A binder for this site on a toxin from Alphaproteobacteria had to match two kinds of chemistry at once: a nonpolar patch formed by helices and a strand, and a border carrying both acidic and basic side chains. Nothing was assayed; all structures and effects on binding were a model's predictions.

Target sequence: MPDLQITLLARSDLMDIGRYTQETWGVAQRNSYLGALAHLFEQIASGEVAGRARSEIREGLFSTRCNRHIVFYRTGANAQIEVLRVLHERMDFARHF

Starting minibinder, 90 residues: NKKALKVLDILLNLTSKLAKKKISVKFFIKVLKKLLKSKNKTIRKIAKKYYKVAQNYIKNKQSLKDFVKDLFKLYFIQLFDVQEEIEKNQ

Predicted complex (target, then binder):
Amino acid sequence: MPDLQITLLARSDLMDIGRYTQETWGVAQRNSYLGALAHLFEQIASGEVAGRARSEIREGLFSTRCNRHIVFYRTGANAQIEVLRVLHERMDFARHF
Amino acid sequence: NKKALKVLDILLNLTSKLAKKKISVKFFIKVLKKLLKSKNKTIRKIAKKYYKVAQNYIKNKQSLKDFVKDLFKLYFIQLFDVQEEIEKNQ
Repeated sequence: MPDLQITLLARSDLMDIGRYTQETWGVAQRNSYLGALAHLFEQIASGEVAGRARSEIREGLFSTRCNRHIVFYRTGANAQIEVLRVLHERMDFARHF
Repeated sequence: NKKALKVLDILLNLTSKLAKKKISVKFFIKVLKKLLKSKNKTIRKIAKKYYKVAQNYIKNKQSLKDFVKDLFKLYFIQLFDVQEEIEKNQ
């Protein structure tokens, strides 16, 4: 049982972010932005971040902001983390669930 | 190179376990040493990059938290590079 999973949709979201940031600001800034997301993932995995409950979207869903993006995830019985989406703050979140 | 994506999934899970102190750095490095001997060239390249981060952790006496952060960052960069390689070769 994995401690941390990233869904196929979340991976696609990360790829889109990587392409956009690289195209807009170049590789160095892409890596800096991905580093900020990695820091947030570290905080979620370690339990340092409680996240905001998003039961208006889905029961058991949590979210935490990283810059202009919101990371959506759920927790399992043994603090297992599944990252479901990484969506831009301007998106209609409910439409993506 | 779909095997490389599976290796990255394994490394992500191990990084999460390091963050929660469920495994040791010694065990993590042991896994990396096995991956360095993989028959798959892409897996060896990934393992080399992870091993370099682990060596920097030891040499620089990094905190575990900073080490884990570097490992998560490396995961995202490697995922992007491997996925781009797969799409380019299709």

The binder met the target mainly through helix 4, with support from helix 1. Each step made substitutions in the best binder so far, called the template, and was compared with it.

Step 1 combined Asn13His, Lys65His and Lys73Tyr. On the target, Asn13 had contacted Pro2 and the Asp3 backbone, Lys65 had reached Glu42 and Glu48, and Lys73 had rested against Asn31 and Gly35. With these substitutions introduced, predicted affinity fell sharply. Tyr73 kept its neighbours and His65 hydrogen-bonded to target Glu42, but the Glu48 salt bridge was gone and His13 only grazed Asp3. Loosening of helix 1 may have contributed.

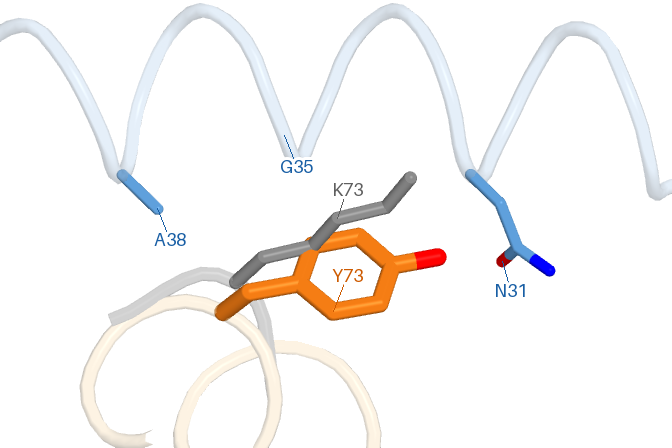
Lys73Tyr is shown with the old side chain in gray, the new one in orange, and target Asn31, Gly35 and Ala38 in blue. In every panel, a dashed line is a polar contact in that particular model; the text follows the consensus of the predictions, so the two can differ.

Step 2, Glu87Trp, replaced a salt-bridge partner of target Arg19. The prediction was that it impaired binding. The tryptophan found no lasting contact, and binder Leu12 left target Leu4 and Ile6. An ion pair had apparently been given up with no aromatic packing in return.

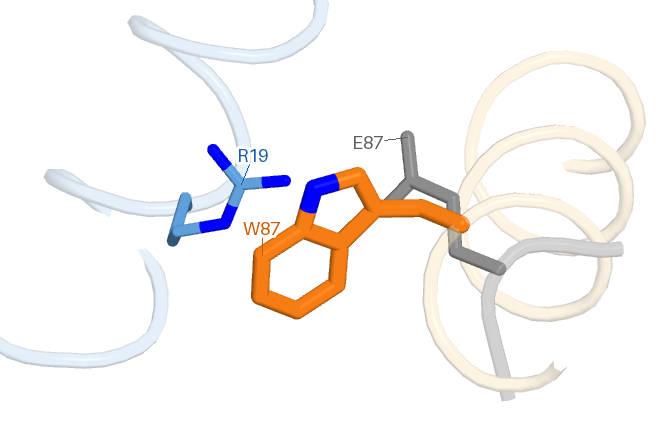
Glu87Trp is shown with target Arg19.

Step 3 made Asp9Leu, Glu84Asp and Glu87His. Asp9 had paired with target Arg11, and both glutamates with target Arg19. The variant was expected to bind less tightly than the template. Leu9 had no stable partner, while Asp84 and His87 lay against target Met15 and Arg19, respectively, without salt bridges. Lost charge pairing was the likely cause, with aspartate perhaps too short to stand in for Glu84.

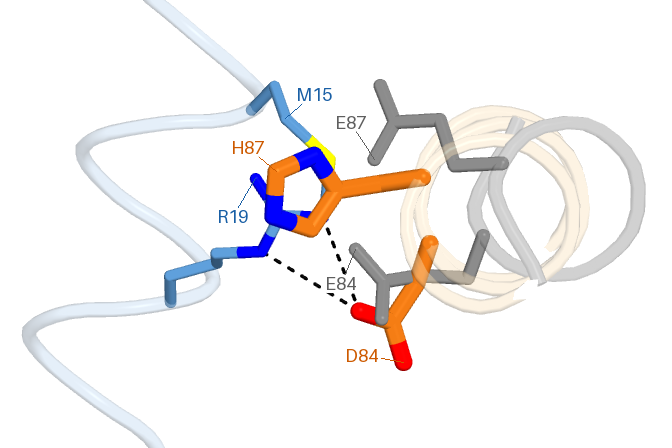
Glu84Asp and Glu87His are shown with target Met15 and Arg19.

Step 4 paired Ala19Gln with Lys20Glu. Ala19 had brushed target Ala45 and Ser46, while Lys20 had formed a salt bridge with target Asp3 and contacted Ala45 and the Ala79 backbone. With the pair introduced, computed affinity fell. Gln19 made only marginal contacts, and Glu20 none that persisted. Reversing a charge near the acidic target Asp3 plausibly turned attraction into repulsion.

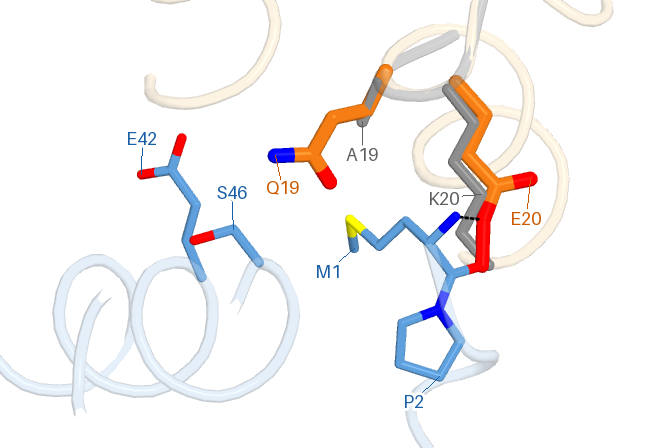
Lys20Glu and Ala19Gln are shown with target Met1, Pro2, Glu42 and Ser46, with the old binder laid onto the new pose.

Step 5 introduced Ser16Lys, Tyr75Trp and Gln83Asp, at positions that had touched target Leu4, Ile6 and Met15, respectively. Together they were predicted to impair binding. Lys16 hydrogen-bonded to the target Leu4 backbone, Trp75 added target Arg11, and Asp83 paired with target Arg19. However, the binder shifted, picking up target Met1 while its Leu12 lost Leu4 and Ile6. The local gains may not have repaid that displacement.

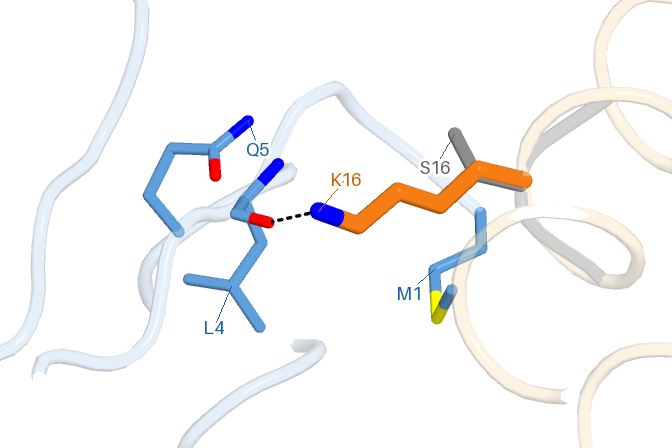
Ser16Lys is shown with target Met1, Leu4 and Gln5, with the old binder superimposed on the new pose.

Step 6, Phe72Met, replaced a ring that had sat among target Leu4, Ala38, Phe41, Glu42 and Ala45. The variant was expected to bind far more tightly than the template, and took its place. Met72 touched only Ala38 and Glu42, but elsewhere binder Phe76 gained target Ile6, Phe80 gained target Leu34, and Asp81 paired with target Arg30. A slimmer, flexible side chain may have let helix 4 seat better, despite some lost helix 1 contacts.

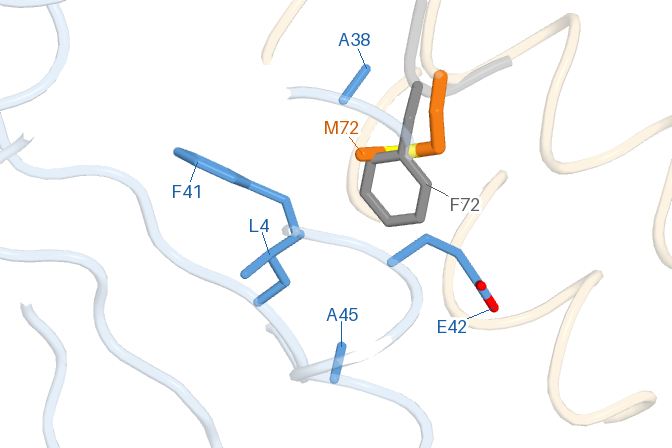
Phe72Met is shown with target Leu4, Ala38, Phe41, Glu42 and Ala45.

Step 7 combined Lys20Leu, Phe76Tyr and Glu84His. Lys20 and Glu84 had paired with target Asp3 and Arg19, and Phe76 had occupied a pocket lined by target Ile6, Leu14, Leu34, Leu37, Ala38 and Phe41. With these changes, modelled affinity dropped steeply. Both salt bridges disappeared, and Tyr76 retained only Leu14, Ala38 and Phe41. A hydroxyl is costly to bury in a nonpolar pocket, though its effect could not be separated from that of the lost charges.

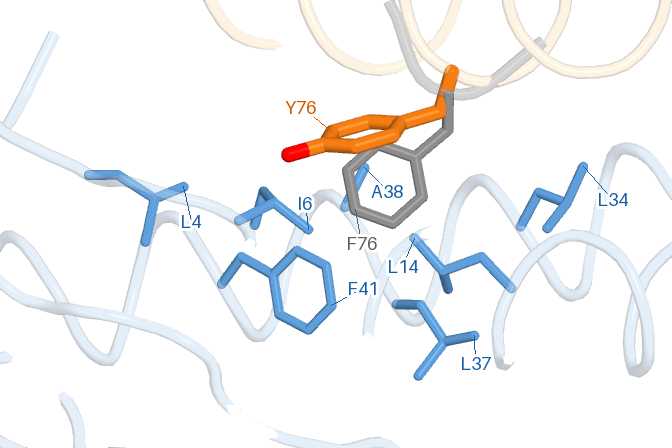
Phe76Tyr is shown with target Leu4, Ile6, Leu14, Leu34, Leu37, Ala38 and Phe41.

Step 8 made Lys22Phe, Ile77Pro and Phe80Thr. Lys22, in a binder loop, had paired with target Asp3, Ile77 had touched target Asn31, and Phe80 had covered target Met15, Gly18, Arg19, Arg30 and Leu34. The set was predicted to impair binding severely. The binder could not be placed reliably on the target, so no contacts were available to explain the result or single out a substitution.

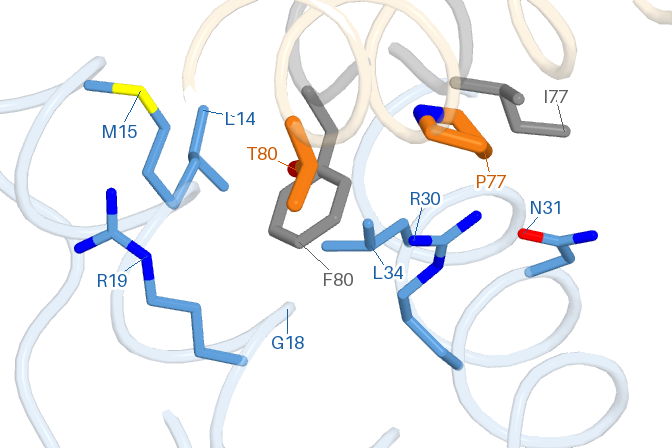
Phe80Thr and Ile77Pro are shown with target residues including Met15, Arg19, Arg30, Asn31 and Leu34.

Step 9 joined Asp9Trp to Lys69Asn. Asp9 had formed a salt bridge with target Arg11, and Lys69 had leaned on target His39. The variant was expected to bind much less tightly than the template. Asn69 hydrogen-bonded to His39, while Trp9 lay against target Pro2 instead of Arg11. Binder Leu12 and Tyr75 also lost target Ile6, suggesting a disturbance beyond the missing ion pair.

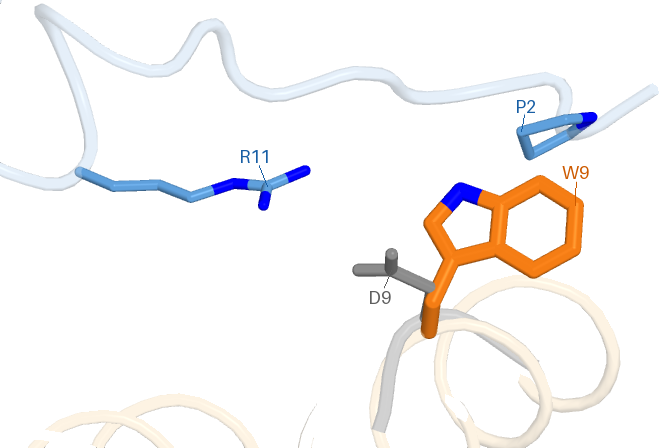
Asp9Trp is shown with target Pro2 and Arg11.

Step 10, Met72Ser, shortened the side chain lying against target Ala38 and Glu42. With serine introduced, predicted affinity fell sharply. Ser72 kept only Ala38, and no new contacts arose elsewhere. In this template, the small polar residue probably left space unfilled with nothing to compensate.

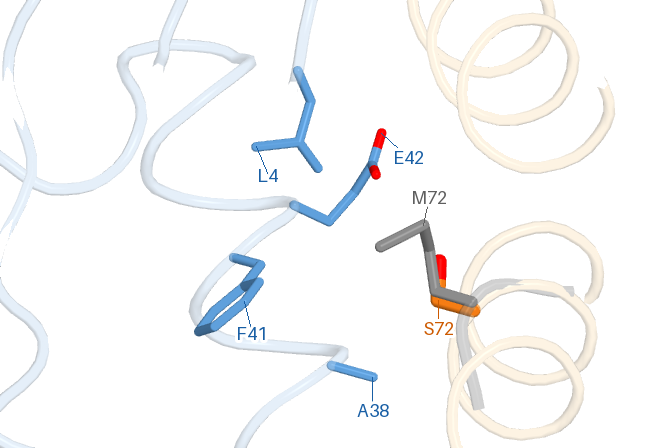
Met72Ser is shown with target Leu4, Ala38, Phe41 and Glu42.

Step 11, Asp9Glu, lengthened the acidic partner of target Arg11. In the model it made little difference to binding, and the template kept Asp9. Glu9 formed the same salt bridge, suggesting that charge mattered more here than exact reach.

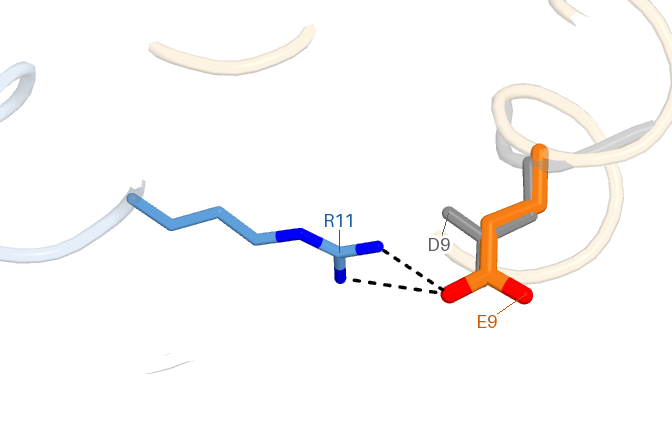
Asp9Glu is shown with target Arg11.

Step 12 combined Asp9Leu, Phe76Trp and Gln83Tyr, whose original residues had engaged target Arg11, the nonpolar pocket and Met15, respectively. The variant was expected to bind far less tightly than the template. Tyr83 added a hydrogen bond to Arg11, but Leu9 held no steady contact and Trp76 reached only target Ile6 and Ala38. The indole may have been too bulky for the pocket, compounding the loss of the salt bridge.

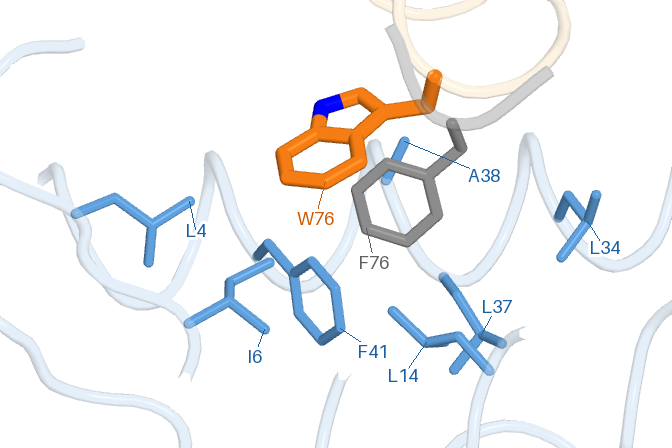
Phe76Trp is shown with target Leu4, Ile6, Leu14, Leu34, Leu37, Ala38 and Phe41.

Step 13 paired Phe76Leu, in the same pocket, with Ile77Pro, beside target Asn31. With both introduced, computed affinity rose, and the variant became the template. Leu76 kept all the pocket contacts except target Ile6, Pro77 touched target Asn31 and Leu34, and binder Leu12 regained target Leu4. Leucine may have fitted more easily, or proline, which often bends a helix, may have adjusted the approach of helix 4. Neither was tested alone.

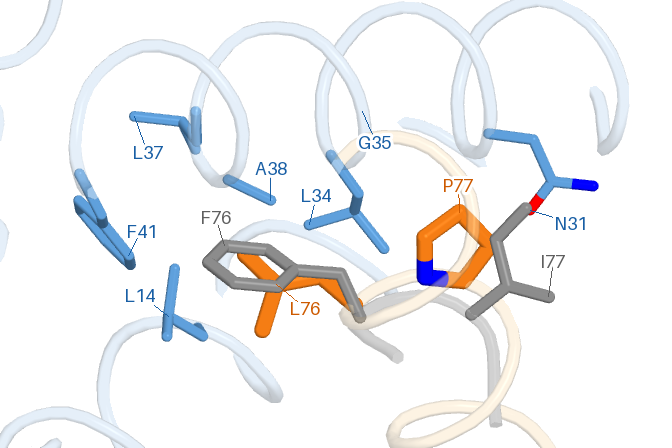
Phe76Leu and Ile77Pro are shown with target Leu14, Asn31, Leu34, Gly35, Leu37, Ala38 and Phe41.

Step 14, Phe80Glu, replaced the ring spanning target Met15, Gly18, Arg19, Arg30 and Leu34. It was predicted to impair binding. Glu80 kept Met15 and Leu34 and hydrogen-bonded to the Met15 backbone, but paired with neither arginine, and binder Glu84 lost its bridge to Arg19. Broad packing seemed more useful here than another negative charge.

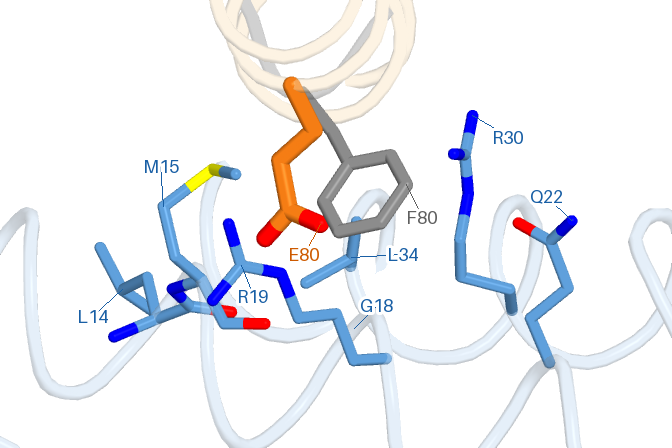
Phe80Glu is shown with target Leu14, Met15, Gly18, Arg19, Gln22, Arg30 and Leu34.

Step 15 made Ser16Lys, Pro77Gln and Glu84Phe. Ser16 had skimmed target Asp3, Leu4 and Glu42, Pro77 had met target Asn31 and Leu34, and Glu84 had engaged target Met15 and Arg19. The variant was expected to bind much more weakly than the template. Lys16 settled against Leu4, Gln77 hydrogen-bonded to the Asn31 backbone but left Leu34, and Phe84 merely lay against Arg19. Binder Lys22 also lost target Asp3, so the new contacts probably could not offset the broken salt bridges.

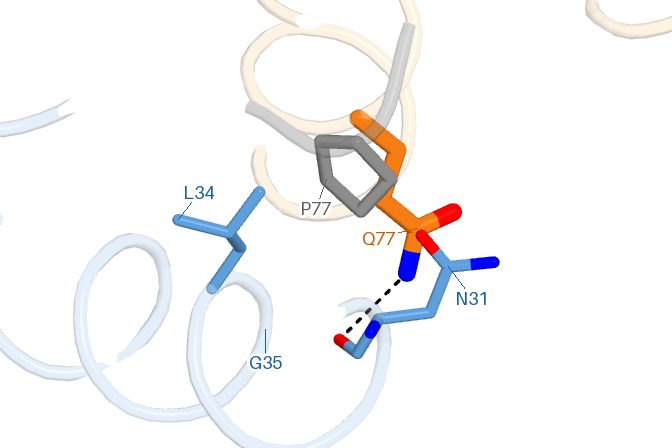
Pro77Gln is shown with target Asn31, Leu34 and Gly35.

Step 16 combined Asn13Gln, Met72Ser and Leu79Trp. Asn13 had touched target Pro2, Met72 had rested on target Ala38 and Glu42, and Leu79 had scarcely reached target Arg11. The set was predicted to improve binding and was retained. Gln13 added hydrogen bonds to the target backbone at Asp3 and Leu4, Ser72 touched Glu42, and Trp79 spread over target Arg11, Leu14 and Met15. Because Met72Ser alone had been costly in an earlier template, its companions may have compensated for it, or Leu76 and Pro77 may have changed its setting.

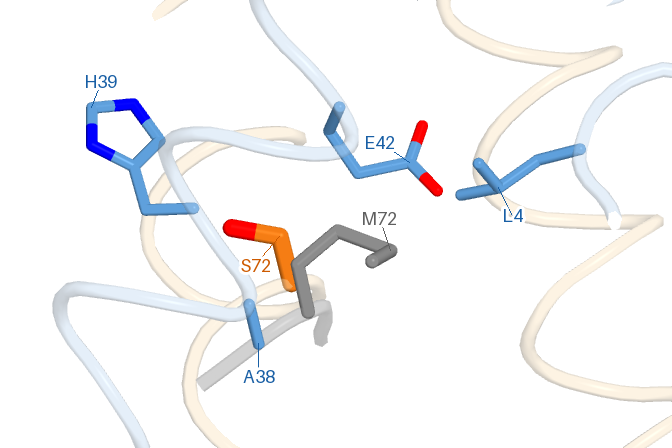
Met72Ser is shown with target Leu4, Ala38, His39 and Glu42.

This variant was the best overall, differing from the start by Asn13Gln, Phe72Ser, Phe76Leu, Ile77Pro and Leu79Trp. Its interface was modelled with confidence, and its predicted binding was far better than that of the starting design.

Final sequence: NKKALKVLDILLQLTSKLAKKKISVKFFIKVLKKLLKSKNKTIRKIAKKYYKVAQNYIKNKQSLKDFVKDLSKLYLPQWFDVQEEIEKNQ

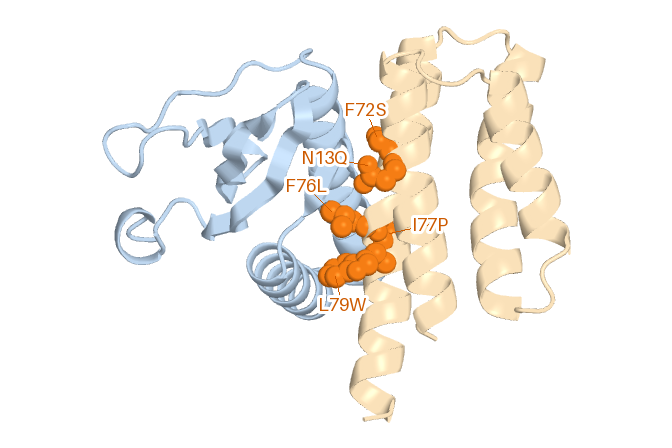
The whole final complex is shown with the target in pale blue, the binder in pale orange, and side chains that differ from the start as orange spheres.

Overall, the predictions favoured a nonpolar face on binder helix 4: leucine at 76 in the pocket of target Leu14, Leu34, Leu37, Ala38 and Phe41, proline at 77, and aromatic rings at 79 and 80 around target Met15. On helix 1, glutamine at 13 reached the target backbone. Support for the choices at 13, 76, 77 and 79 came only from combinations. Position 72 depended on context: methionine was strongly preferred to phenylalanine or serine in single substitutions, yet the best design carried serine.

Around that face, the predictions favoured complementary charges: either acid at binder position 9 for target Arg11, glutamates at 84 and 87 for target Arg19, and lysines at 20 and 22 for target Asp3. The best design also paired its Lys17, Lys65 and Asp81 with target Asp3, Glu48 and Arg30, respectively. The predictions disfavoured glutamate at 80, variants that traded salt bridges for hydrophobic bulk or reversed charge, and combinations that placed tyrosine or tryptophan at 76.